# An antibody Fv against ribonuclease Z

The surface this antibody covers on ribonuclease Z takes in part of a helix, two glycine-containing loops, and strands that mix hydrophobic and charged side chains. Every structure and binding outcome here comes from computation, not from measurement.

Target sequence: MKMFICTDKNGGTAFADRRQSSDSAVRKKIFEITGGKPLYLNSYSAQQFEDKSGLIISEDFISNMHKGDFCFAENTCPDLSLFDELYIFNWNRNYPADKYFEPAPAFKRVKSEKFTGTSHDKITLTVYRREAK

Starting antibody: VH: EVQLQESGPSLVKPSQTLSLTCSVTGDSSTWLPRSWIRKFPGNKLEYMGYIDFFGSTDYHPSLKSRISITRDTSKNQYYLQLNSVTTEDTATYYCASGSLSVWGAGTTVTVSS VL: DIVLTQSPATLSVTPGDSVSLSCRASQSINNFLHWYQQKSHESPRLLIKYASKLESGIPSRFSGSGSGTDFTLSINSVETEDFGMYFCQQNLGFPLTFGGGTKLEIK

Computed backbone of the complex, before any changes:
Amino acid sequence: MKMFICTDKNGGTAFADRRQSSDSAVRKKIFEITGGKPLYLNSYSAQQFEDKSGLIISEDFISNMHKGDFCFAENTCPDLSLFDELYIFNWNRNYPADKYFEPAPAFKRVKSEKFTGTSHDKITLTVYRREAK
Amino acid sequence: EVQLQESGPSLVKPSQTLSLTCSVTGDSSTWLPRSWIRKFPGNKLEYMGYIDFFGSTDYHPSLKSRISITRDTSKNQYYLQLNSVTTEDTATYYCASGSLSVWGAGTTVTVSS
Amino acid sequence: DIVLTQSPATLSVTPGDSVSLSCRASQSINNFLHWYQQKSHESPRLLIKYASKLESGIPSRFSGSGSGTDFTLSINSVETEDFGMYFCQQNLGFPLTFGGGTKLEIK
């Protein structure tokens, strides 16, 4: 399975169960990468999408996903043992955080791209793949 | 705007390999998957497979043993190879981008002696 | 494979008529159903995505409805440029599959 996550400079993901930030350029990039395939997420994350098309909204979305499916995780962190690809959007800013994310050691960086956000000067997308044994 | 153009031979003999090229212009994005679709005589469409951003492929199960989709990202070109063709592979071949929102003009390939 | 069954196979109408085209999926595909038009000597054109979302640049006389297994493409007041083939396509399951098509022709 494949996961999209947003972090600040320090790997922070949330504060008081709320996302640190959002950006329409990130949402656009997500759909560009999924290529129209389903995006699994909870109702909290779905709220930031004006158009709900292409979303599968479920509070327990992991249990409904299959191999190769995409999810977007914000205020929760799924069990990474189920995932083979991670797409991490870094805000390149510091935000308040009480939740953090970092790739498990089995994940290796395979690509990085910087792009201009709508409300952020620069956003860094870093892609990780689980190394085959 | 994004434009796709298929090119290759219009006639291929049975048992040979069909090789087609998709050239993409007007967009430098490499994140979008590129797909190959064919339309048989009689207007039946078949999704053949795709190549994603990583160069990973997934193919229609019926074609898995004889299809190959590759790319050259420096040329923004995508390639279809179909081995051991028969007359039943006679079709118009399309490349398409993303969620199949942009299609090439198509190229008709006849498999005949 | 997820099978898409389109009906009718052919629909003969006079310009100005309103029509509905049906697509039925062999299993639930939620709203992951898309509609394409293909005119003679042209490539397919995306009309409707996610069952009901009109693609940019497509005339508002086209609309889509349905979810799960039963989907409809509607054309209000058919124009002469609308004659051609119409295909549904699903992308919830792999391989992606197309319906057999409906031919919209002049009566």

Numbering is sequential along each chain and follows no antibody scheme. Antibody residues are marked VH or VL, and unmarked residues belong to the target. Each mutant is made from the current lead and compared with it.

## The light chain and the target's loops

Does VL N31Q make the antibody a weaker binder?

Prediction: No, a stronger one. The asparagine has no steady contact, while glutamine, one methylene longer, rests against S53 and hydrogen-bonds to the backbone of S53 and L55. VH T30 also gains a hydrogen bond to K111. This mutant becomes the current lead.

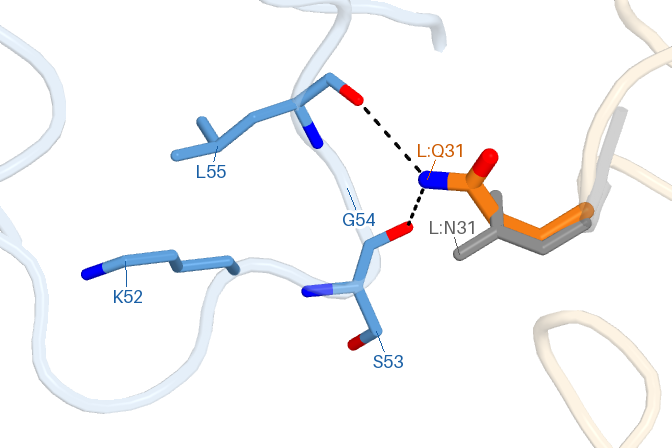
VL N31Q, with the old side chain gray, the new one orange, and target residues K52, S53, G54 and L55 blue. Here and below, any dashes link polar atoms that lie close in one sampled model; the description keeps to bonds found in a majority of the models.

Does VL Y50H weaken or strengthen binding?

Prediction: It weakens it. Tyrosine lies against S53 and G54 and hydrogen-bonds to the G36 backbone. Histidine touches and bonds to S53 alone, and is probably too short to bridge the two loops.

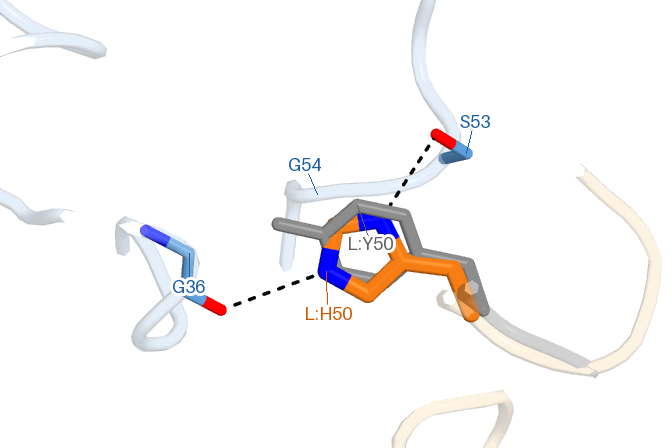
VL Y50H beside G36, S53 and G54.

How does VL F32S change binding?

Prediction: It erodes binding severely. Phenylalanine covers P38, G54 and I56, whereas serine only grazes P38. VH S99 and VL Q31 each lose a hydrogen bond, and new contacts, including VL H34 with G36, apparently cannot compensate.

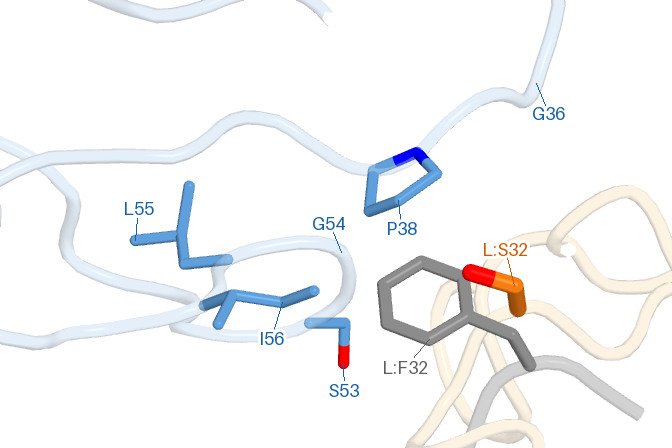
VL F32S with target residues including P38, G54 and I56.

Does VH Y50D + VL Y50S make a weaker binder?

Prediction: Yes, much weaker. VH Y50 only brushes K37, and aspartate there finds no steady partner. Serine at VL 50 touches S53 but loses G54 and the G36 hydrogen bond. The light chain's loss looks larger, though either mutation may contribute.

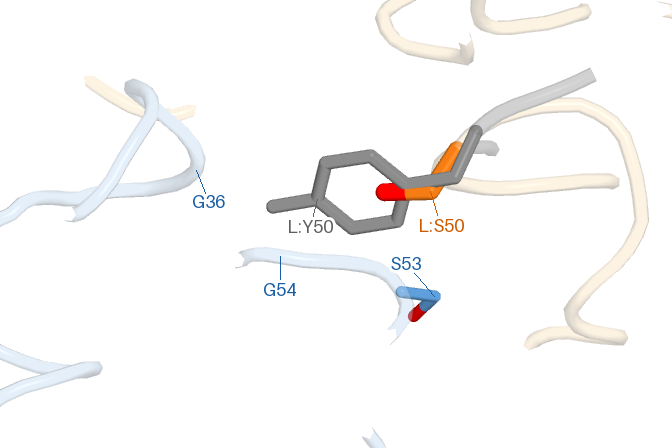
VL Y50S beside G36, S53 and G54.

## The heavy chain and the target's strands

Does VH T30S weaken or strengthen binding?

Prediction: Neither; it holds about steady. Threonine's hydrogen bond to K111 gives way to a faint touch, suggesting that this bond adds little. Threonine stays.

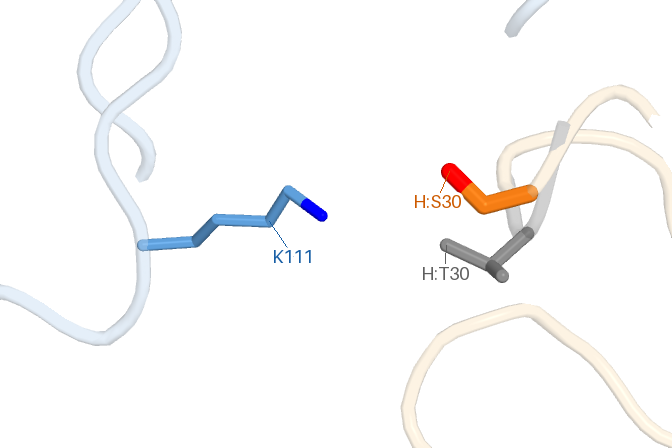
VH T30S next to K111.

What does VH F53L do to binding?

Prediction: It leaves binding much as it is. The ring leans on K111 and leucine hardly reaches it, so that contact seems dispensable. The current lead is unchanged.

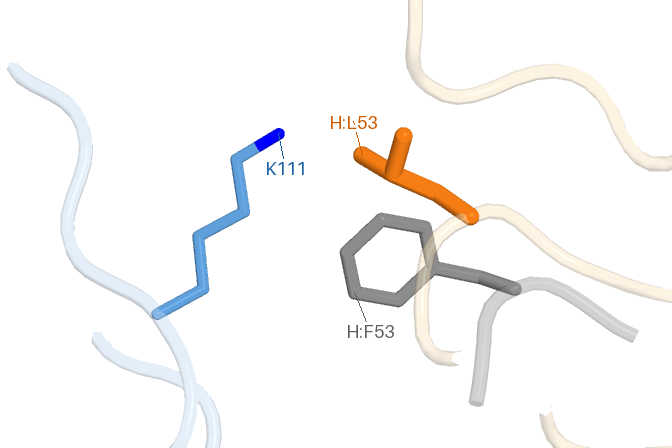
VH F53L next to K111.

Does VH R34W + VH F53H make a weaker binder?

Prediction: No, a stronger one. At VH 53, phenylalanine's packing with K111 gives way to a polar ring that both touches and hydrogen-bonds to Y87, while VH F54 picks up K111. Neither residue at VH 34 has a steady target contact. Histidine offers the visible explanation, but its effect is not isolated. Both mutations enter the current lead.

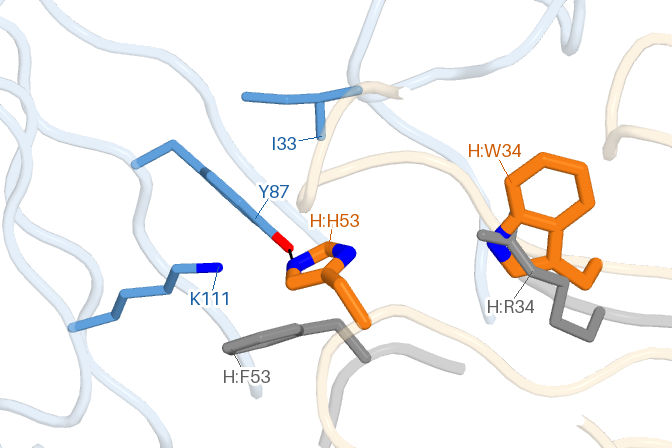
VH R34W + VH F53H with I33, Y87 and K111.

Does VH F54L weaken or strengthen binding?

Prediction: It strengthens it. Leucine keeps V110, K111 and V127 while giving up the ring's contacts with E85 and R129, and VH W31 gains K29. A smaller hydrophobic group may sit more comfortably by the two valines. The mutation is carried forward.

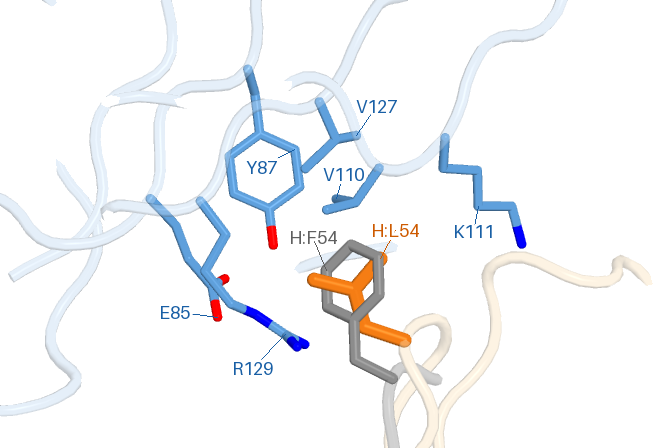
VH F54L among E85, Y87, V110, K111, V127 and R129.

How does VH L54D + VL Y50T change binding?

Prediction: It erodes binding sharply. Aspartate forms a salt bridge with R129, but abandons V110, K111 and V127 and sits near the negative E85. Threonine bonds to S53 but loses G36 and G54. Among other shifts, VH D52 pairs with K2 and VH S56 loses its bond to R129. The new salt bridges seem a poor trade, though the blame cannot be divided between the mutations.

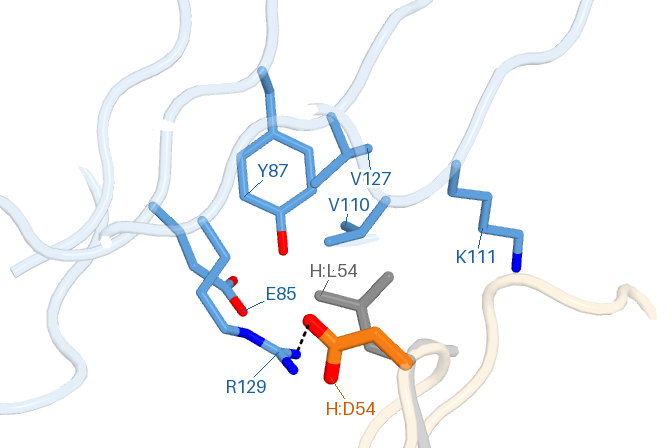
VH L54D among E85, Y87, V110, K111, V127 and R129.

Does VH D52Y make the antibody a weaker binder?

Prediction: Yes, weaker. Tyrosine removes a negative charge near E85 and settles against K2, K37 and F70, and VH W31 and VH Y50 gain contacts too. However, VH L54 loses V127 and VH S56 loses its bond to R129. The bulky ring may push this loop off the strands.

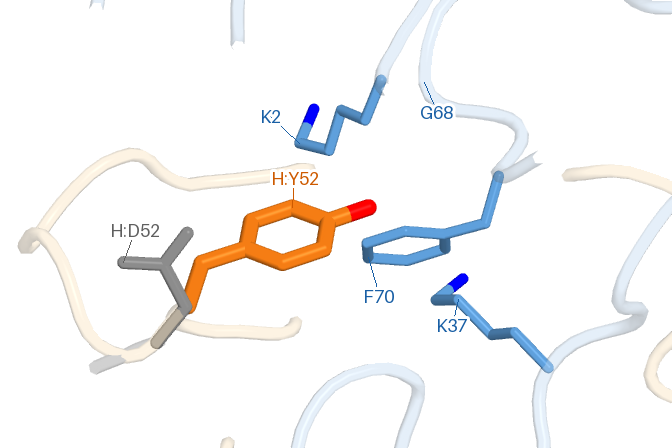
VH D52Y with K2, K37, G68 and F70.

## Around the helix and the loop that follows

Does VH L32V weaken or strengthen binding?

Prediction: Neither, to any clear degree. Both side chains rest on E32, so the shorter one appears sufficient. Leucine stays.

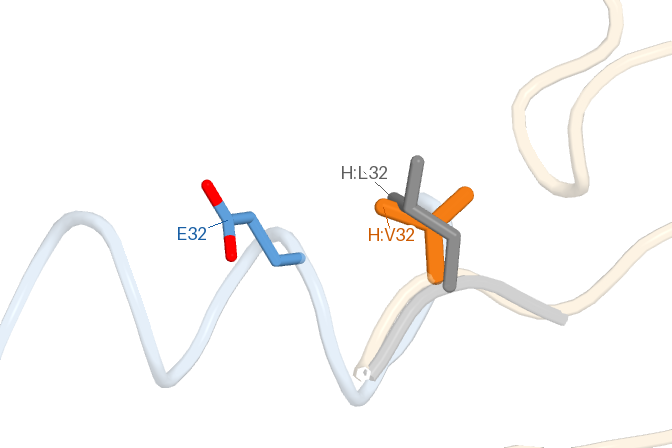
VH L32V beside E32.

What does VH S99G do to binding?

Prediction: It leaves binding about the same. The hydrogen bond to G35 runs from backbone to backbone and survives removal of the side chain. The current lead keeps serine.

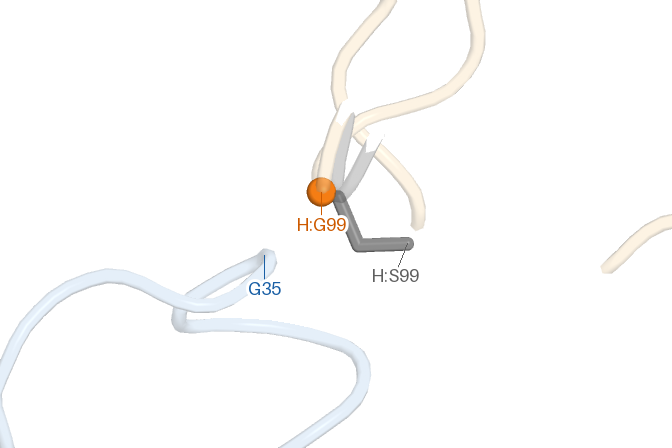
VH S99G beside G35.

Does VH L32F make a weaker binder?

Prediction: No, binding is essentially unchanged. Phenylalanine meets E32 as leucine does, and its extra bulk finds no new partner. It is not adopted.

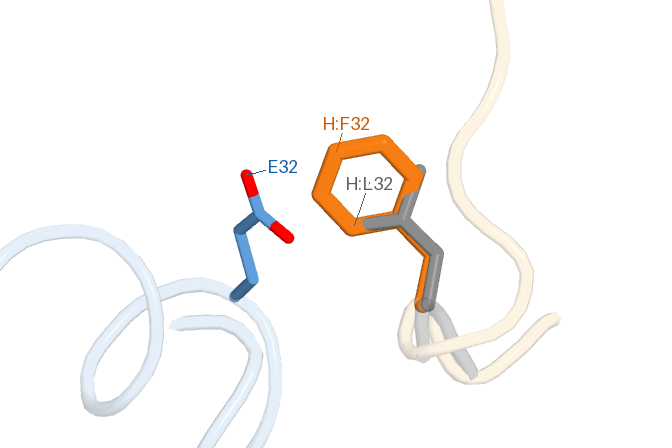
VH L32F beside E32.

Does VL F32L weaken or strengthen binding?

Prediction: It weakens it. Leucine still touches P38, G54 and I56, but VL Q31 and VL Y50 lose their hydrogen bonds to the target's backbone, even as the heavy chain gains contacts with E32 and K2. The flat ring may hold its neighbours in position.

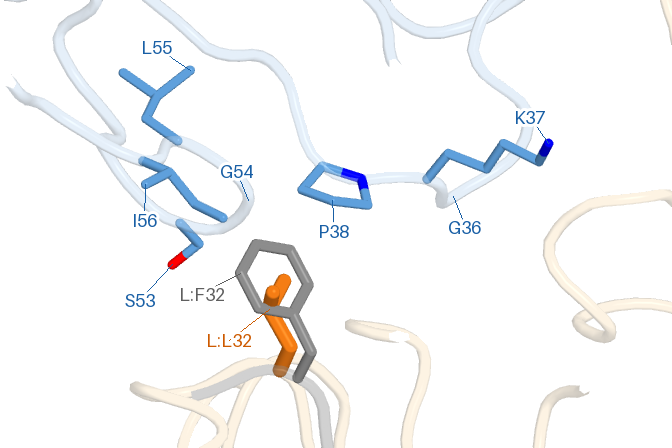
VL F32L with target residues including G36, P38, G54 and I56.

## CDR-H1 and the light-chain rim

How does VH T30D change binding?

Prediction: It makes little difference. In the current lead, threonine has a backbone hydrogen bond with K111. Aspartate only skims that lysine and forms no salt bridge despite its opposite charge. Threonine stays.

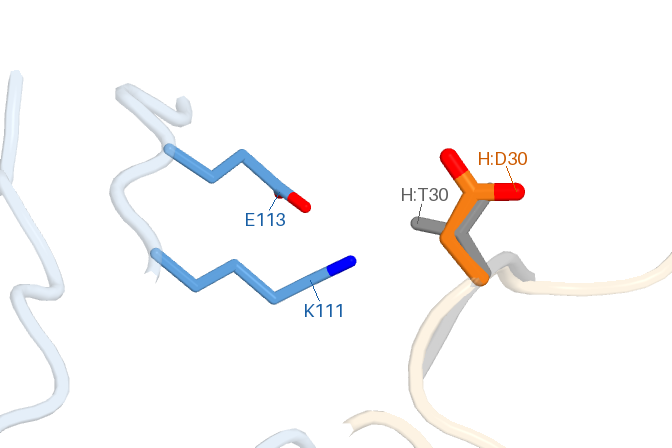
VH T30D near K111 and E113.

Does VH W31E make a weaker binder?

Prediction: Yes, weaker. Tryptophan spans helix and strands, touching K29, I33, K111, E113, L125 and V127 and hydrogen-bonding to E113. Glutamate holds none of these, probably because its charge suits neither the hydrophobic patch nor E113.

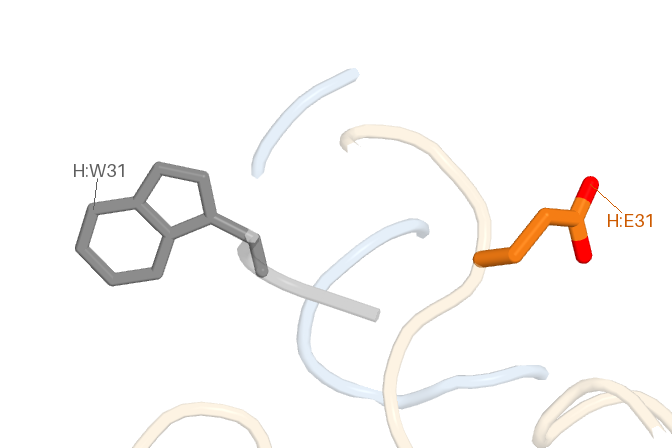
VH W31E, with the old binder laid onto the new pose and no target residue close enough to draw.

Does VL N30M + VL N91L weaken or strengthen binding?

Prediction: Neither; it stays about level. Methionine turns a glancing contact with I56 into firmer packing, while leucine gives up a hydrogen bond to the G36 backbone and only brushes G36, K37 and P38. Gain and loss may cancel, or both may be small. The pair is not kept.

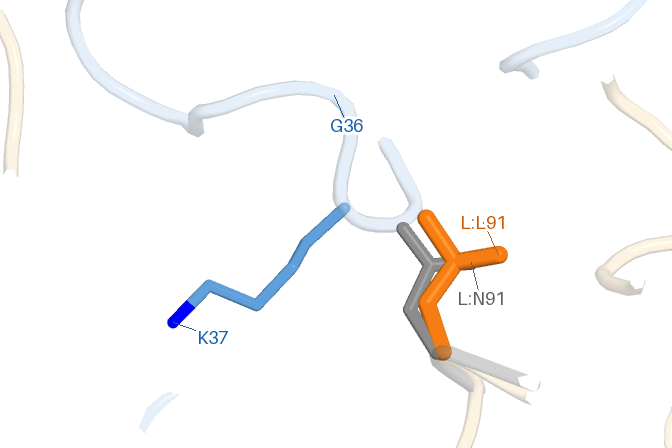
VL N91L beside G36 and K37.

## The whole interface

The best design carries VL N31Q + VH R34W + VH F53H + VH F54L. It is predicted to bind far better than the starting antibody, and its interface is modelled with confidence.

Final antibody: VH: EVQLQESGPSLVKPSQTLSLTCSVTGDSSTWLPWSWIRKFPGNKLEYMGYIDHLGSTDYHPSLKSRISITRDTSKNQYYLQLNSVTTEDTATYYCASGSLSVWGAGTTVTVSS VL: DIVLTQSPATLSVTPGDSVSLSCRASQSINQFLHWYQQKSHESPRLLIKYASKLESGIPSRFSGSGSGTDFTLSINSVETEDFGMYFCQQNLGFPLTFGGGTKLEIK

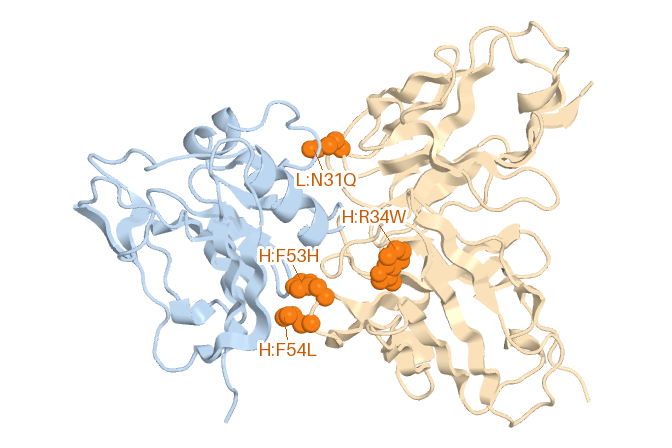
The final complex, with the target pale blue, the antibody pale orange, and side chains that differ from the start as orange spheres.

On the heavy chain, the predictions favor tryptophan at VH 31 between helix and strands, and a compact hydrophobic leucine at VH 54 against V110 and V127. Histidine at VH 53, reaching Y87, is favored in combination with VH W34.

On the light chain, they favor side chains long enough to hydrogen-bond to the target's backbone, namely glutamine at VL 31 and tyrosine at VL 50, along with an aromatic ring at VL 32 over P38, G54 and I56.

VH 30, VH 32 and VH 99 tolerate the substitutions tried. The predictions argue against shrinking VL F32 or VL Y50, putting a bulky ring at VH 52, or placing an acid at VH 31. An acid at VH 54 is also suspect, though it appears only alongside another mutation.